# Substitutions in a minibinder against MutT

The target was the DNA mismatch repair protein MutT from Lactobacillales. Its binding site spanned a helix and neighbouring loops, where nonpolar side chains lay alongside several glutamates.

Target sequence: MASKKLRYTNPSAGILILTRKLGGQKQVLLQHRGQTEMLANKWDCISGHVEAQETVRQAMVREVYEELGILIQADDLEFVGLTHLRLDDETTYYNIYLTTDRFVGTPHIMETDKHDDLKWVNLTDLPTMADEIVQNRYEAIQHLGQPPFYSEEGFV

Starting minibinder, 85 residues: SERRRRIWRNASAVLERFDDAEEVIERIREEYPEDYADSLRTAWAIARAKLLPTIPREEAQRHFERQQAAETPEELEEGIREVMS

Modelled complex:
């Protein structure tokens, strides 16, 4: 009768800050959200829900292959921070930010119904487009190279 | 897509059960004949992603490009044998 899942639960999502060096410039990969999505016309990071029986790092390996057609290794993923996010009275999330600069393949949009563009952006240029990037992604990118962050958002 | 997620899940399950290339190939052929080529491509990707690279990144890039260009069952199967050897 008693369920092992009687405790309150909420979803976890992984969010990947994928970087590279090109011409001495460190760049981050951003995805453009399509016209019909929430936060339409904003730049975002690749992300996805953690599913049953996988770690957040394994979820990111799966998601980047499915969405960008590239390979990353779970052990190369470094922790950037975690946001405990409240979207509304019924919905909260743990958003887990990870980063790597090691990948194989050339990123491209595998599914065009959610995202319509990809862009490598120099980290030094990000402030000039801060209003065009999903805010918590922008803030997380600013923490690269610093101690991991923890934040709470949407709680009064 | 749901199809790609299903194929990933199925290929991952086969790789958890078997660590020999020929067993992986045979199992995918038997259980997922409708998605055979894509299942082999996906199994290769999962296997490569789980391994720490012992080769330079440019070499890993060439292997990935060759595997992505493979079109025949024989080419895809050989990729599995190479990545799992």
């Amino acid at each position: 009768m008693a369920s092992k899942k009687l405790r309150y639960t909420n979803p976890s999502a992984g969010i990947l800050i994928l970087t590279r060096k090109l011409g001495g410039q460190k760049q981050v990969l951003l995805q453009h959200r399509g016209q019909t999505e929430m936060l339409a016309n904003k730049w975002d990071c690749i992300s996805g829900h953690v599913e049953a029986q996988e770690t957040v790092r394994q979820a990111m390996v799966r998601e980047v292959y499915e969405e960008l057609g590239i390979l990353i290794q779970a052990d190369d993923l470094e922790f950037v921070g975690l946001t405990h996010l409240r979207l509304d009275d019924e919905t909260t999330y743990y958003n887990i930010y990870l980063t790597t600069d090691r990948f194989v393949g050339t990123p491209h949009i595998m599914e065009t119904d959610k995202h319509d563009d990809l862009k490598w952006v120099n980290l030094t240029d990000l402030p000039t487009m801060a209003d065009e990037i999903v805010q918590n992604r922008y803030e997380a990118i600013q923490h690269l190279g610093q101690p991991p962050f923890y934040s709470e958002e949407g709680f009064v | 897509s749901e199809r790609r997620r299903r194929i990933w899940r199925n290929a991952s399950a086969v790789l958890e059960r078997f660590d020999d290339a020929e067993e992986v190939i045979e199992r995918i052929r038997e259980e997922y004949p409708e998605d055979y080529a894509d299942s082999l491509r996906t199994a290769w990707a999962i296997a490569r992603a789980k391994l720490l690279p012992t080769i330079p990144r440019e070499e890993a890039q060439r292997h990935f490009e060759r595997q992505q260009a493979a079109e025949t069952p024989e080419e895809l199967e050989e990729g599995i044998r190479e990545v799992m050897s």

All structures and binding effects were computed, so they are plausible estimates rather than measurements.

In the starting design, the binder's first helix faced target Val61, Arg62, Tyr65 and the glutamates. Its third helix met target Tyr65 and Leu71, and its fourth reached Leu71 and the loop around target Val104. Each variant was made from the running best and compared with it.

## Trp8 to Arg and Leu52 to Ala

Changing binder Trp8 to Arg and Leu52 to Ala made the modelled interaction much weaker. Trp8, in the first helix, had rested against target Val61, Arg62 and Tyr65, while Leu52, in the third, only grazed target Gln73. The variant could not be placed reliably. Trading a broad ring for a positive charge beside Arg62 was a plausible cause, though neither substitution was tested alone.

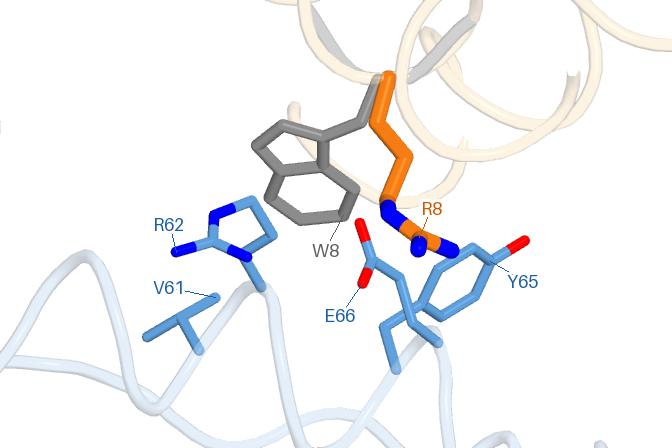
Binder Trp8 to Arg, laid onto the earlier pose, with the old side chain gray, the new one orange and target Val61, Arg62, Tyr65 and Glu66 blue. Here and below, any dashes link polar atoms that lie close in one sampled model; some don't hold up in repeat predictions, and the text doesn't count them.

## Ala49 to Ile

With Ala49 changed to Ile, the binder was predicted to bind much more tightly. The small alanine in the third helix had scarcely reached target Val61, Ile72 and Gln73, whereas isoleucine packed against Val61, Leu71 and Gln73. Its branched hydrocarbon probably filled a gap over this largely nonpolar patch. The variant became the running best.

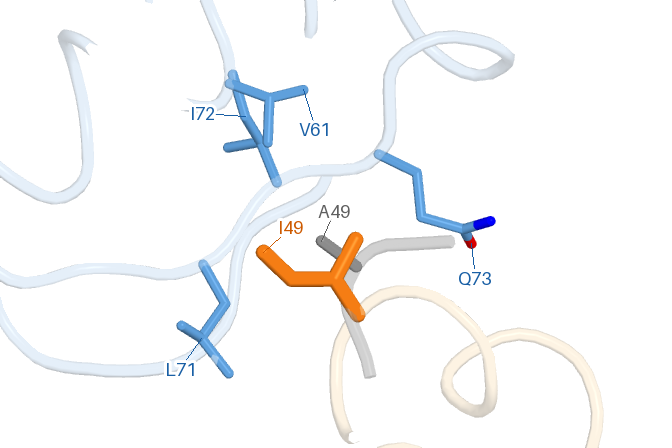
Binder Ala49 to Ile, with target Val61, Leu71, Ile72 and Gln73.

## Pro53 to Ser

Binder Pro53 to Ser was predicted to impair binding. Proline, in the loop after the third helix, had leaned on target Gln73, which serine only brushed. Binder Arg4 and Ala60 also lost their packing against target Glu66 and Val104, respectively. The proline ring may have both supplied contact surface and steadied the loop.

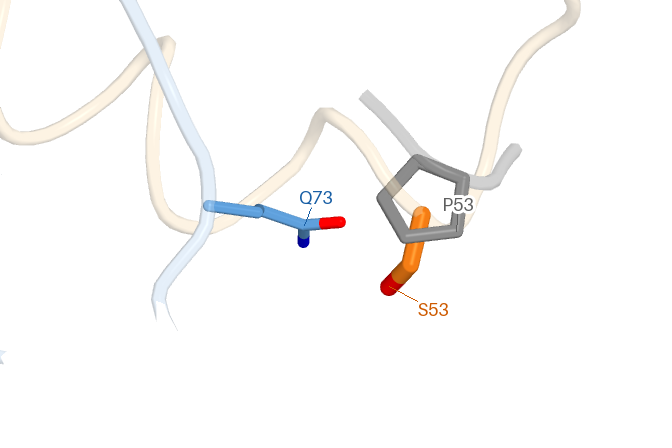
Binder Pro53 to Ser, with target Gln73.

## Arg5 to Trp

The modelled interaction became much weaker when binder Arg5 was changed to Trp. From the first helix, arginine had formed salt bridges with target Glu51, Glu63 and Glu66. Tryptophan lay against target Glu51, Glu54 and Arg62 instead. A bulky, mostly nonpolar ring probably covered these charged groups without offering enough polar bonding in return.

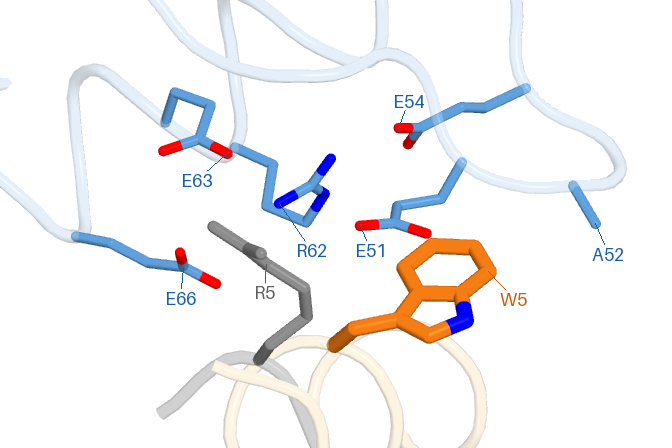
Binder Arg5 to Trp, with target Glu51, Glu54, Arg62, Glu63 and Glu66.

## Arg57 to Glu and Phe64 to Ile

A variant carrying Arg57 to Glu and Phe64 to Ile, both in the binder's fourth helix, was predicted to bind far more weakly. Phe64 had covered target Leu71, Val104 and Gly105, while Arg57 made only glancing contact with target Asp101 and Phe103. No dependable bound arrangement emerged. Losing the ring may have mattered most, but its effect could not be separated from the charge reversal.

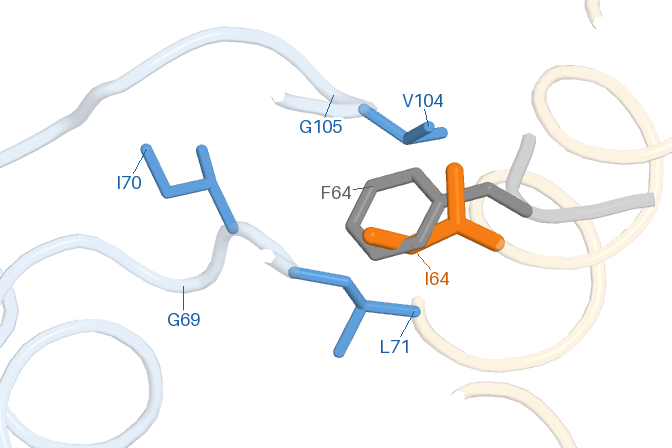
Binder Phe64 to Ile, with target Gly69, Ile70, Leu71, Val104 and Gly105.

## Ala45 to Trp

Binder Ala45 to Trp was predicted to impair binding severely. Alanine's methyl group, on the third helix, had sat directly against target Tyr65, and with tryptophan there the binder's placement became uncertain. The two surfaces probably approached too closely to admit a large ring.

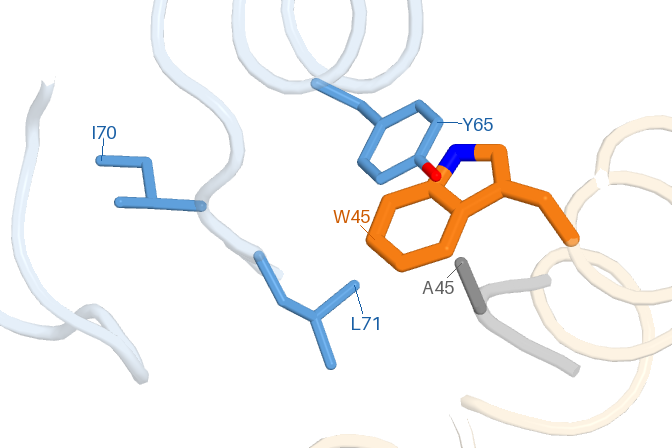
Binder Ala45 to Trp, with target Tyr65, Ile70 and Leu71.

## Trp8 to Tyr and Ile49 to Leu

Together, binder Trp8 to Tyr and Ile49 to Leu greatly weakened the modelled interaction. Trp8 had contacted target Val61, Arg62 and Tyr65, and Ile49 target Val61, Leu71 and Gln73. The new contacts could not be established. Both substitutions preserved chemical class, which suggested that exact size or shape mattered at one or both positions.

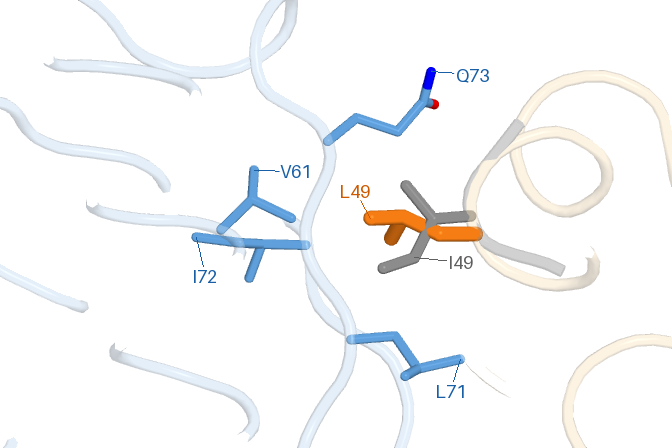
Binder Ile49 to Leu, laid onto the earlier pose, with target Val61, Leu71, Ile72 and Gln73.

## Ile49 to Ser

With Ile49 changed to Ser, the binder was predicted to bind much more weakly. Like the original alanine, serine hardly reached target Val61, Ile72 and Gln73. Binder Leu52 gained packing against target Leu71 and Ile72, but binder Arg5 lost its salt bridge to target Glu63, and binder Ala60 its packing against target Val104. A small polar group apparently could not replace isoleucine's nonpolar bulk.

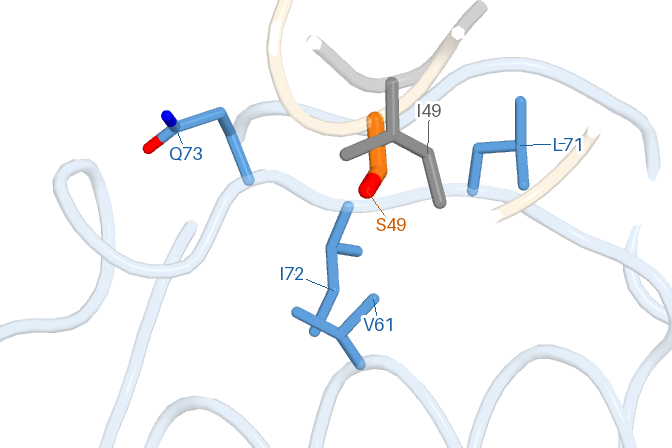
Binder Ile49 to Ser, with target Val61, Leu71, Ile72 and Gln73.

## Ala60 to Ile and Gln61 to Phe

Changing Ala60 to Ile and Gln61 to Phe in the binder's fourth helix left the modelled interaction far weaker. Ala60 had touched target Val104, and Gln61 had hydrogen-bonded to the backbone of target Gly105. The variant had no convincing docked position. Phenylalanine's side chain could not supply that bond, and either larger residue might have crowded the target loop.

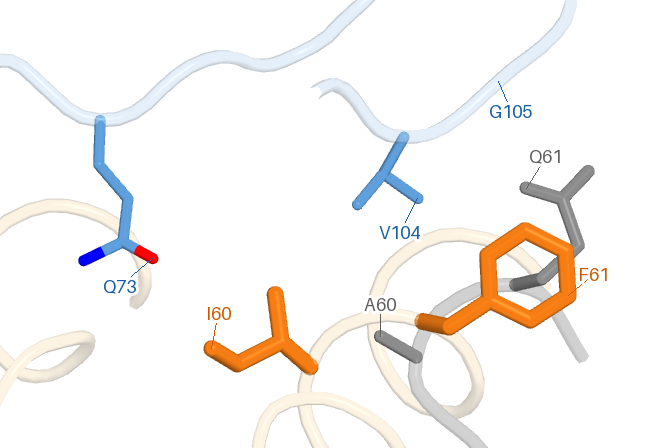
Binder Ala60 to Ile and Gln61 to Phe, with target Gln73, Val104 and Gly105.

## Arg48 to Ile

Binder Arg48 to Ile was predicted to improve binding. Both residues packed against target Leu71 from the third helix, but a compact hydrocarbon probably suited that leucine better than a flexible, charged chain. Binder Phe64 gained packing against target Tyr65 and Gly69, and binder Gln61 replaced Ala60 against target Val104. This variant, carrying Ile48 and Ile49, became the running best.

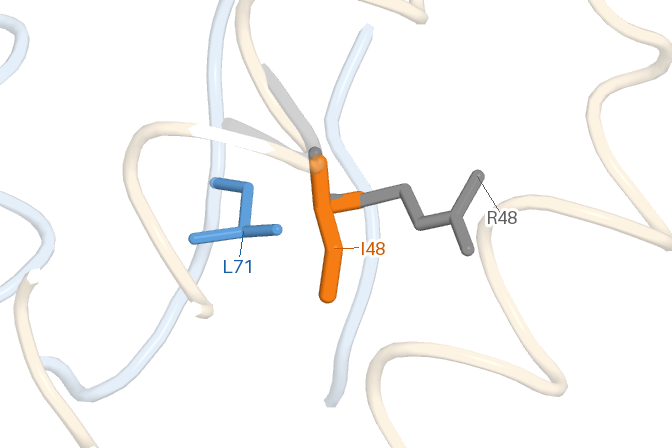
Binder Arg48 to Ile, with target Leu71.

## Ile49 to Met and Gln67 to Leu

Much weaker binding was predicted for binder Ile49 to Met combined with Gln67 to Leu. Methionine lay against target Val61 and Leu71 but lacked the backbone hydrogen bond that Ile49 made to target Gln73 in the running best. In the fourth helix, leucine gave up Gln67's hydrogen bond to target Tyr65. Binder Arg57 also came close to the like-charged target Arg102. Any of these changes could have contributed.

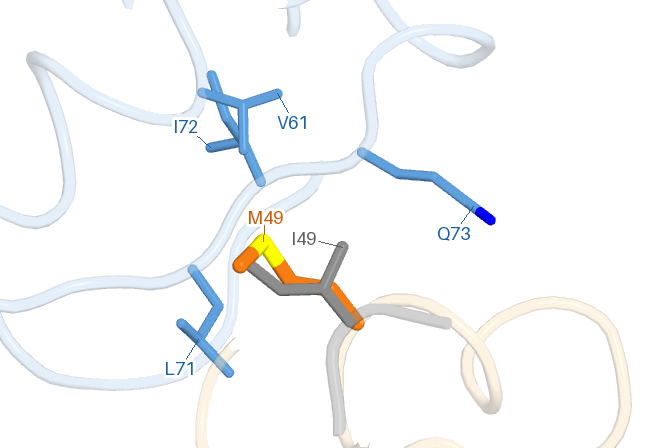
Binder Ile49 to Met, with target Val61, Leu71, Ile72 and Gln73.

## Arg5 to Gln and Arg9 to Phe

The modelled interaction grew stronger with Arg5 to Gln and Arg9 to Phe in the binder's first helix. Gln5 replaced a salt bridge to target Glu51 with a hydrogen bond and removed a positive charge beside target Arg62. Arg9 had made no lasting contact, whereas Phe9 spread across target Glu51, Gln53, Glu54 and Arg62. Reduced repulsion, added packing or both may have helped. The pair was carried forward into the running best.

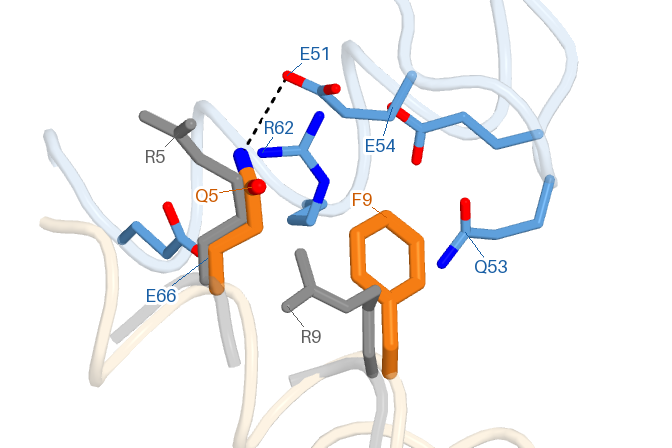
Binder Arg5 to Gln and Arg9 to Phe, with target Glu51, Gln53, Glu54 and Arg62.

## Phe64 to Tyr

Binder Phe64 to Tyr left predicted binding about the same. The ring stayed against target Gly69, Leu71, Val104 and Gly105, and its hydroxyl bonded to the Gly69 backbone, but packing against target Tyr65 and Ile70 disappeared. Elsewhere, binder Gln68 gained a hydrogen bond to target His108 while binder Gln61 lost its bond to Gly105. Gains and losses seemed to cancel, and Phe64 was retained.

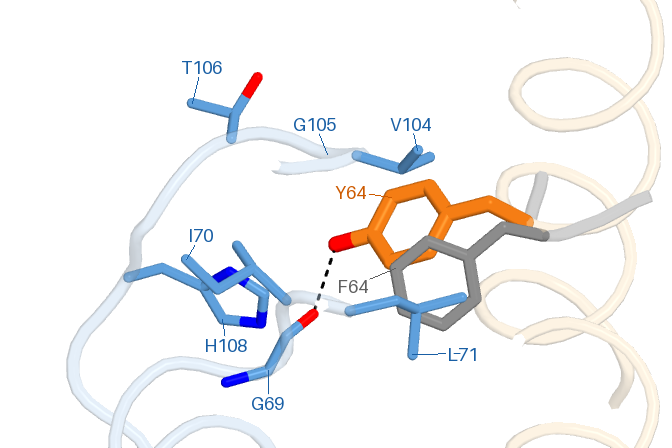
Binder Phe64 to Tyr, with target Gly69, Ile70, Leu71, Val104, Gly105 and His108.

## Phe9 to His and Gln67 to Leu

With Phe9 to His and Gln67 to Leu, the binder was predicted to bind more weakly. The smaller, more polar histidine only skimmed target Glu54 and Arg62, where phenylalanine had packed broadly. Leucine again lost the hydrogen bond to target Tyr65. Either loss could have explained the outcome.

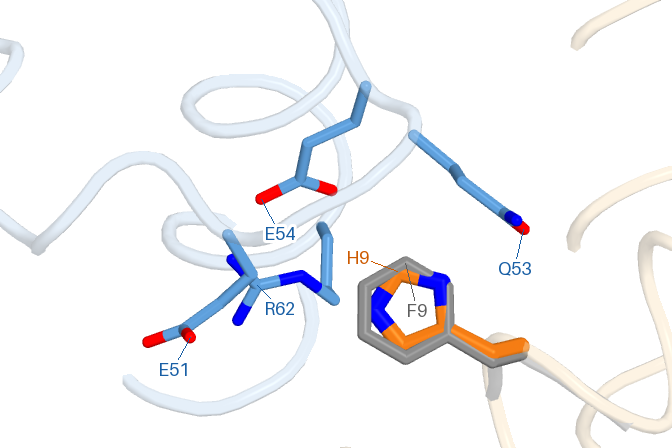
Binder Phe9 to His, with target Glu51, Gln53, Glu54 and Arg62.

## Arg4 to Met

Changing binder Arg4 to Met made no clear difference to the modelled interaction. Arginine, in the first helix, had hydrogen-bonded to the backbone of target Glu66 and formed a salt bridge with target Glu111. Methionine merely grazed Glu66, so those bonds may have added little net benefit, as is common when water competes for polar groups. The running best kept Arg4.

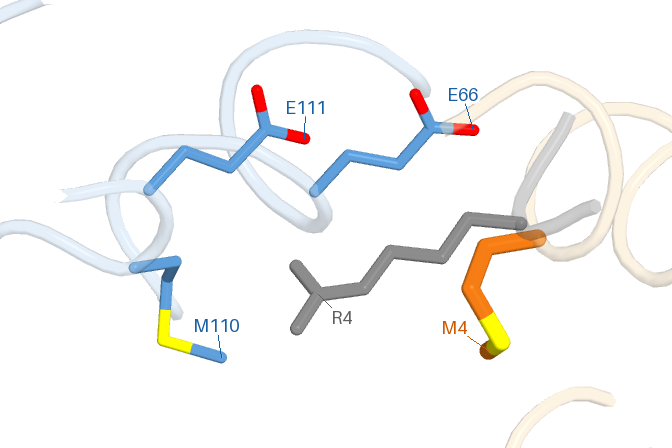
Binder Arg4 to Met, with target Glu66, Met110 and Glu111.

## Trp8 to Glu and Phe9 to Leu

Binder Trp8 to Glu with Phe9 to Leu was predicted to impair binding greatly. Glutamate still touched target Arg62, but lost tryptophan's packing against target Val61 and Tyr65 and put a negative charge beside target Glu66. Leucine, unlike phenylalanine, made no consistent contact. Lost aromatic surface and charge repulsion were both plausible causes.

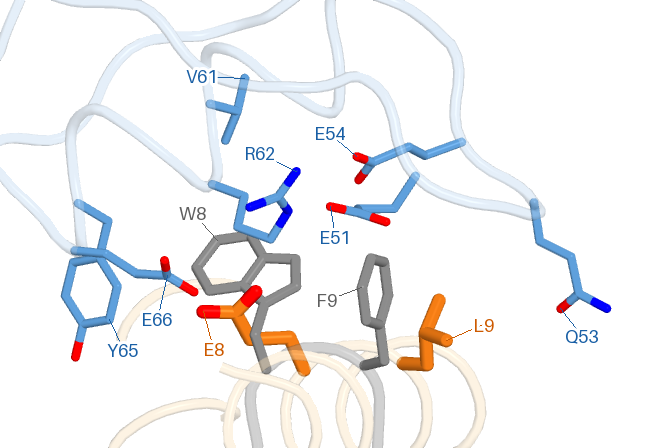
Binder Trp8 to Glu and Phe9 to Leu, with target Glu51, Glu54, Val61, Arg62, Tyr65 and Glu66.

## Arg4 to Val and Gln5 to Glu

Predicted binding was essentially unchanged by binder Arg4 to Val and Gln5 to Glu. Valine kept contact with target Glu66 without arginine's polar bonds. Glu5 exchanged the hydrogen bond to target Glu51 for a salt bridge with target Arg62, but sat near the negative target Glu51 and Glu63. Attraction and repulsion may have balanced, and neither substitution was kept.

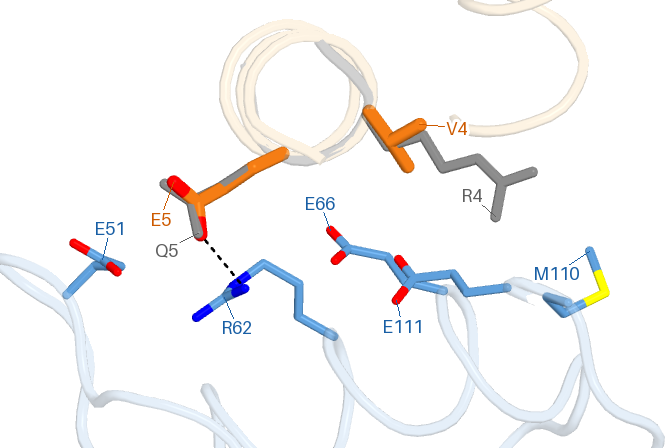
Binder Arg4 to Val and Gln5 to Glu, with target Glu51, Arg62, Glu66 and Glu111.

## The final design and what the target favored

The best design overall combined Arg5 to Gln, Arg9 to Phe, Arg48 to Ile and Ala49 to Ile. It was predicted to bind much more tightly than the start, with a confidently modelled interface.

Final sequence: SERRQRIWFNASAVLERFDDAEEVIERIREEYPEDYADSLRTAWAIAIIKLLPTIPREEAQRHFERQQAAETPEELEEGIREVMS

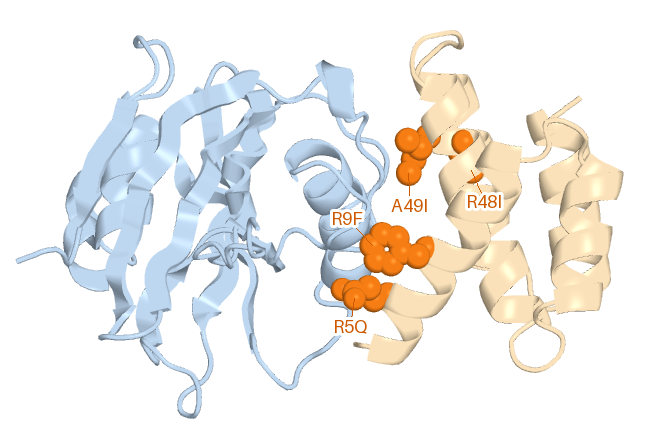
The final complex, with the target pale blue, the binder pale orange and side chains differing from the start as orange spheres.

The predictions favored a closely fitted nonpolar centre over target Val61, Tyr65 and Leu71. Single substitutions gave the clearest evidence: isoleucine at binder positions 48 and 49, a small residue at 45, and proline at 53 against target Gln73. Paired substitutions suggested, less directly, keeping binder Trp8 on the target helix and Phe9 beside it. Binder position 64 accepted either Phe or Tyr over target Leu71 and Val104.

Around that centre, the predictions favored polar side chains. Binder position 5 accommodated Gln or, alongside Val4, Glu. Binder Gln61 and Gln67 supplied hydrogen bonds to target Gly105 and Tyr65, although neither was changed alone, and binder position 4 was tolerant.

The substitutions to avoid, by these predictions, were tryptophan at binder position 5 or 45, a small residue at 49 and serine at 53. Pairs that removed the aromatic ring at 8 or 64, or put bulky nonpolar residues at 60 and 61, were also disfavored.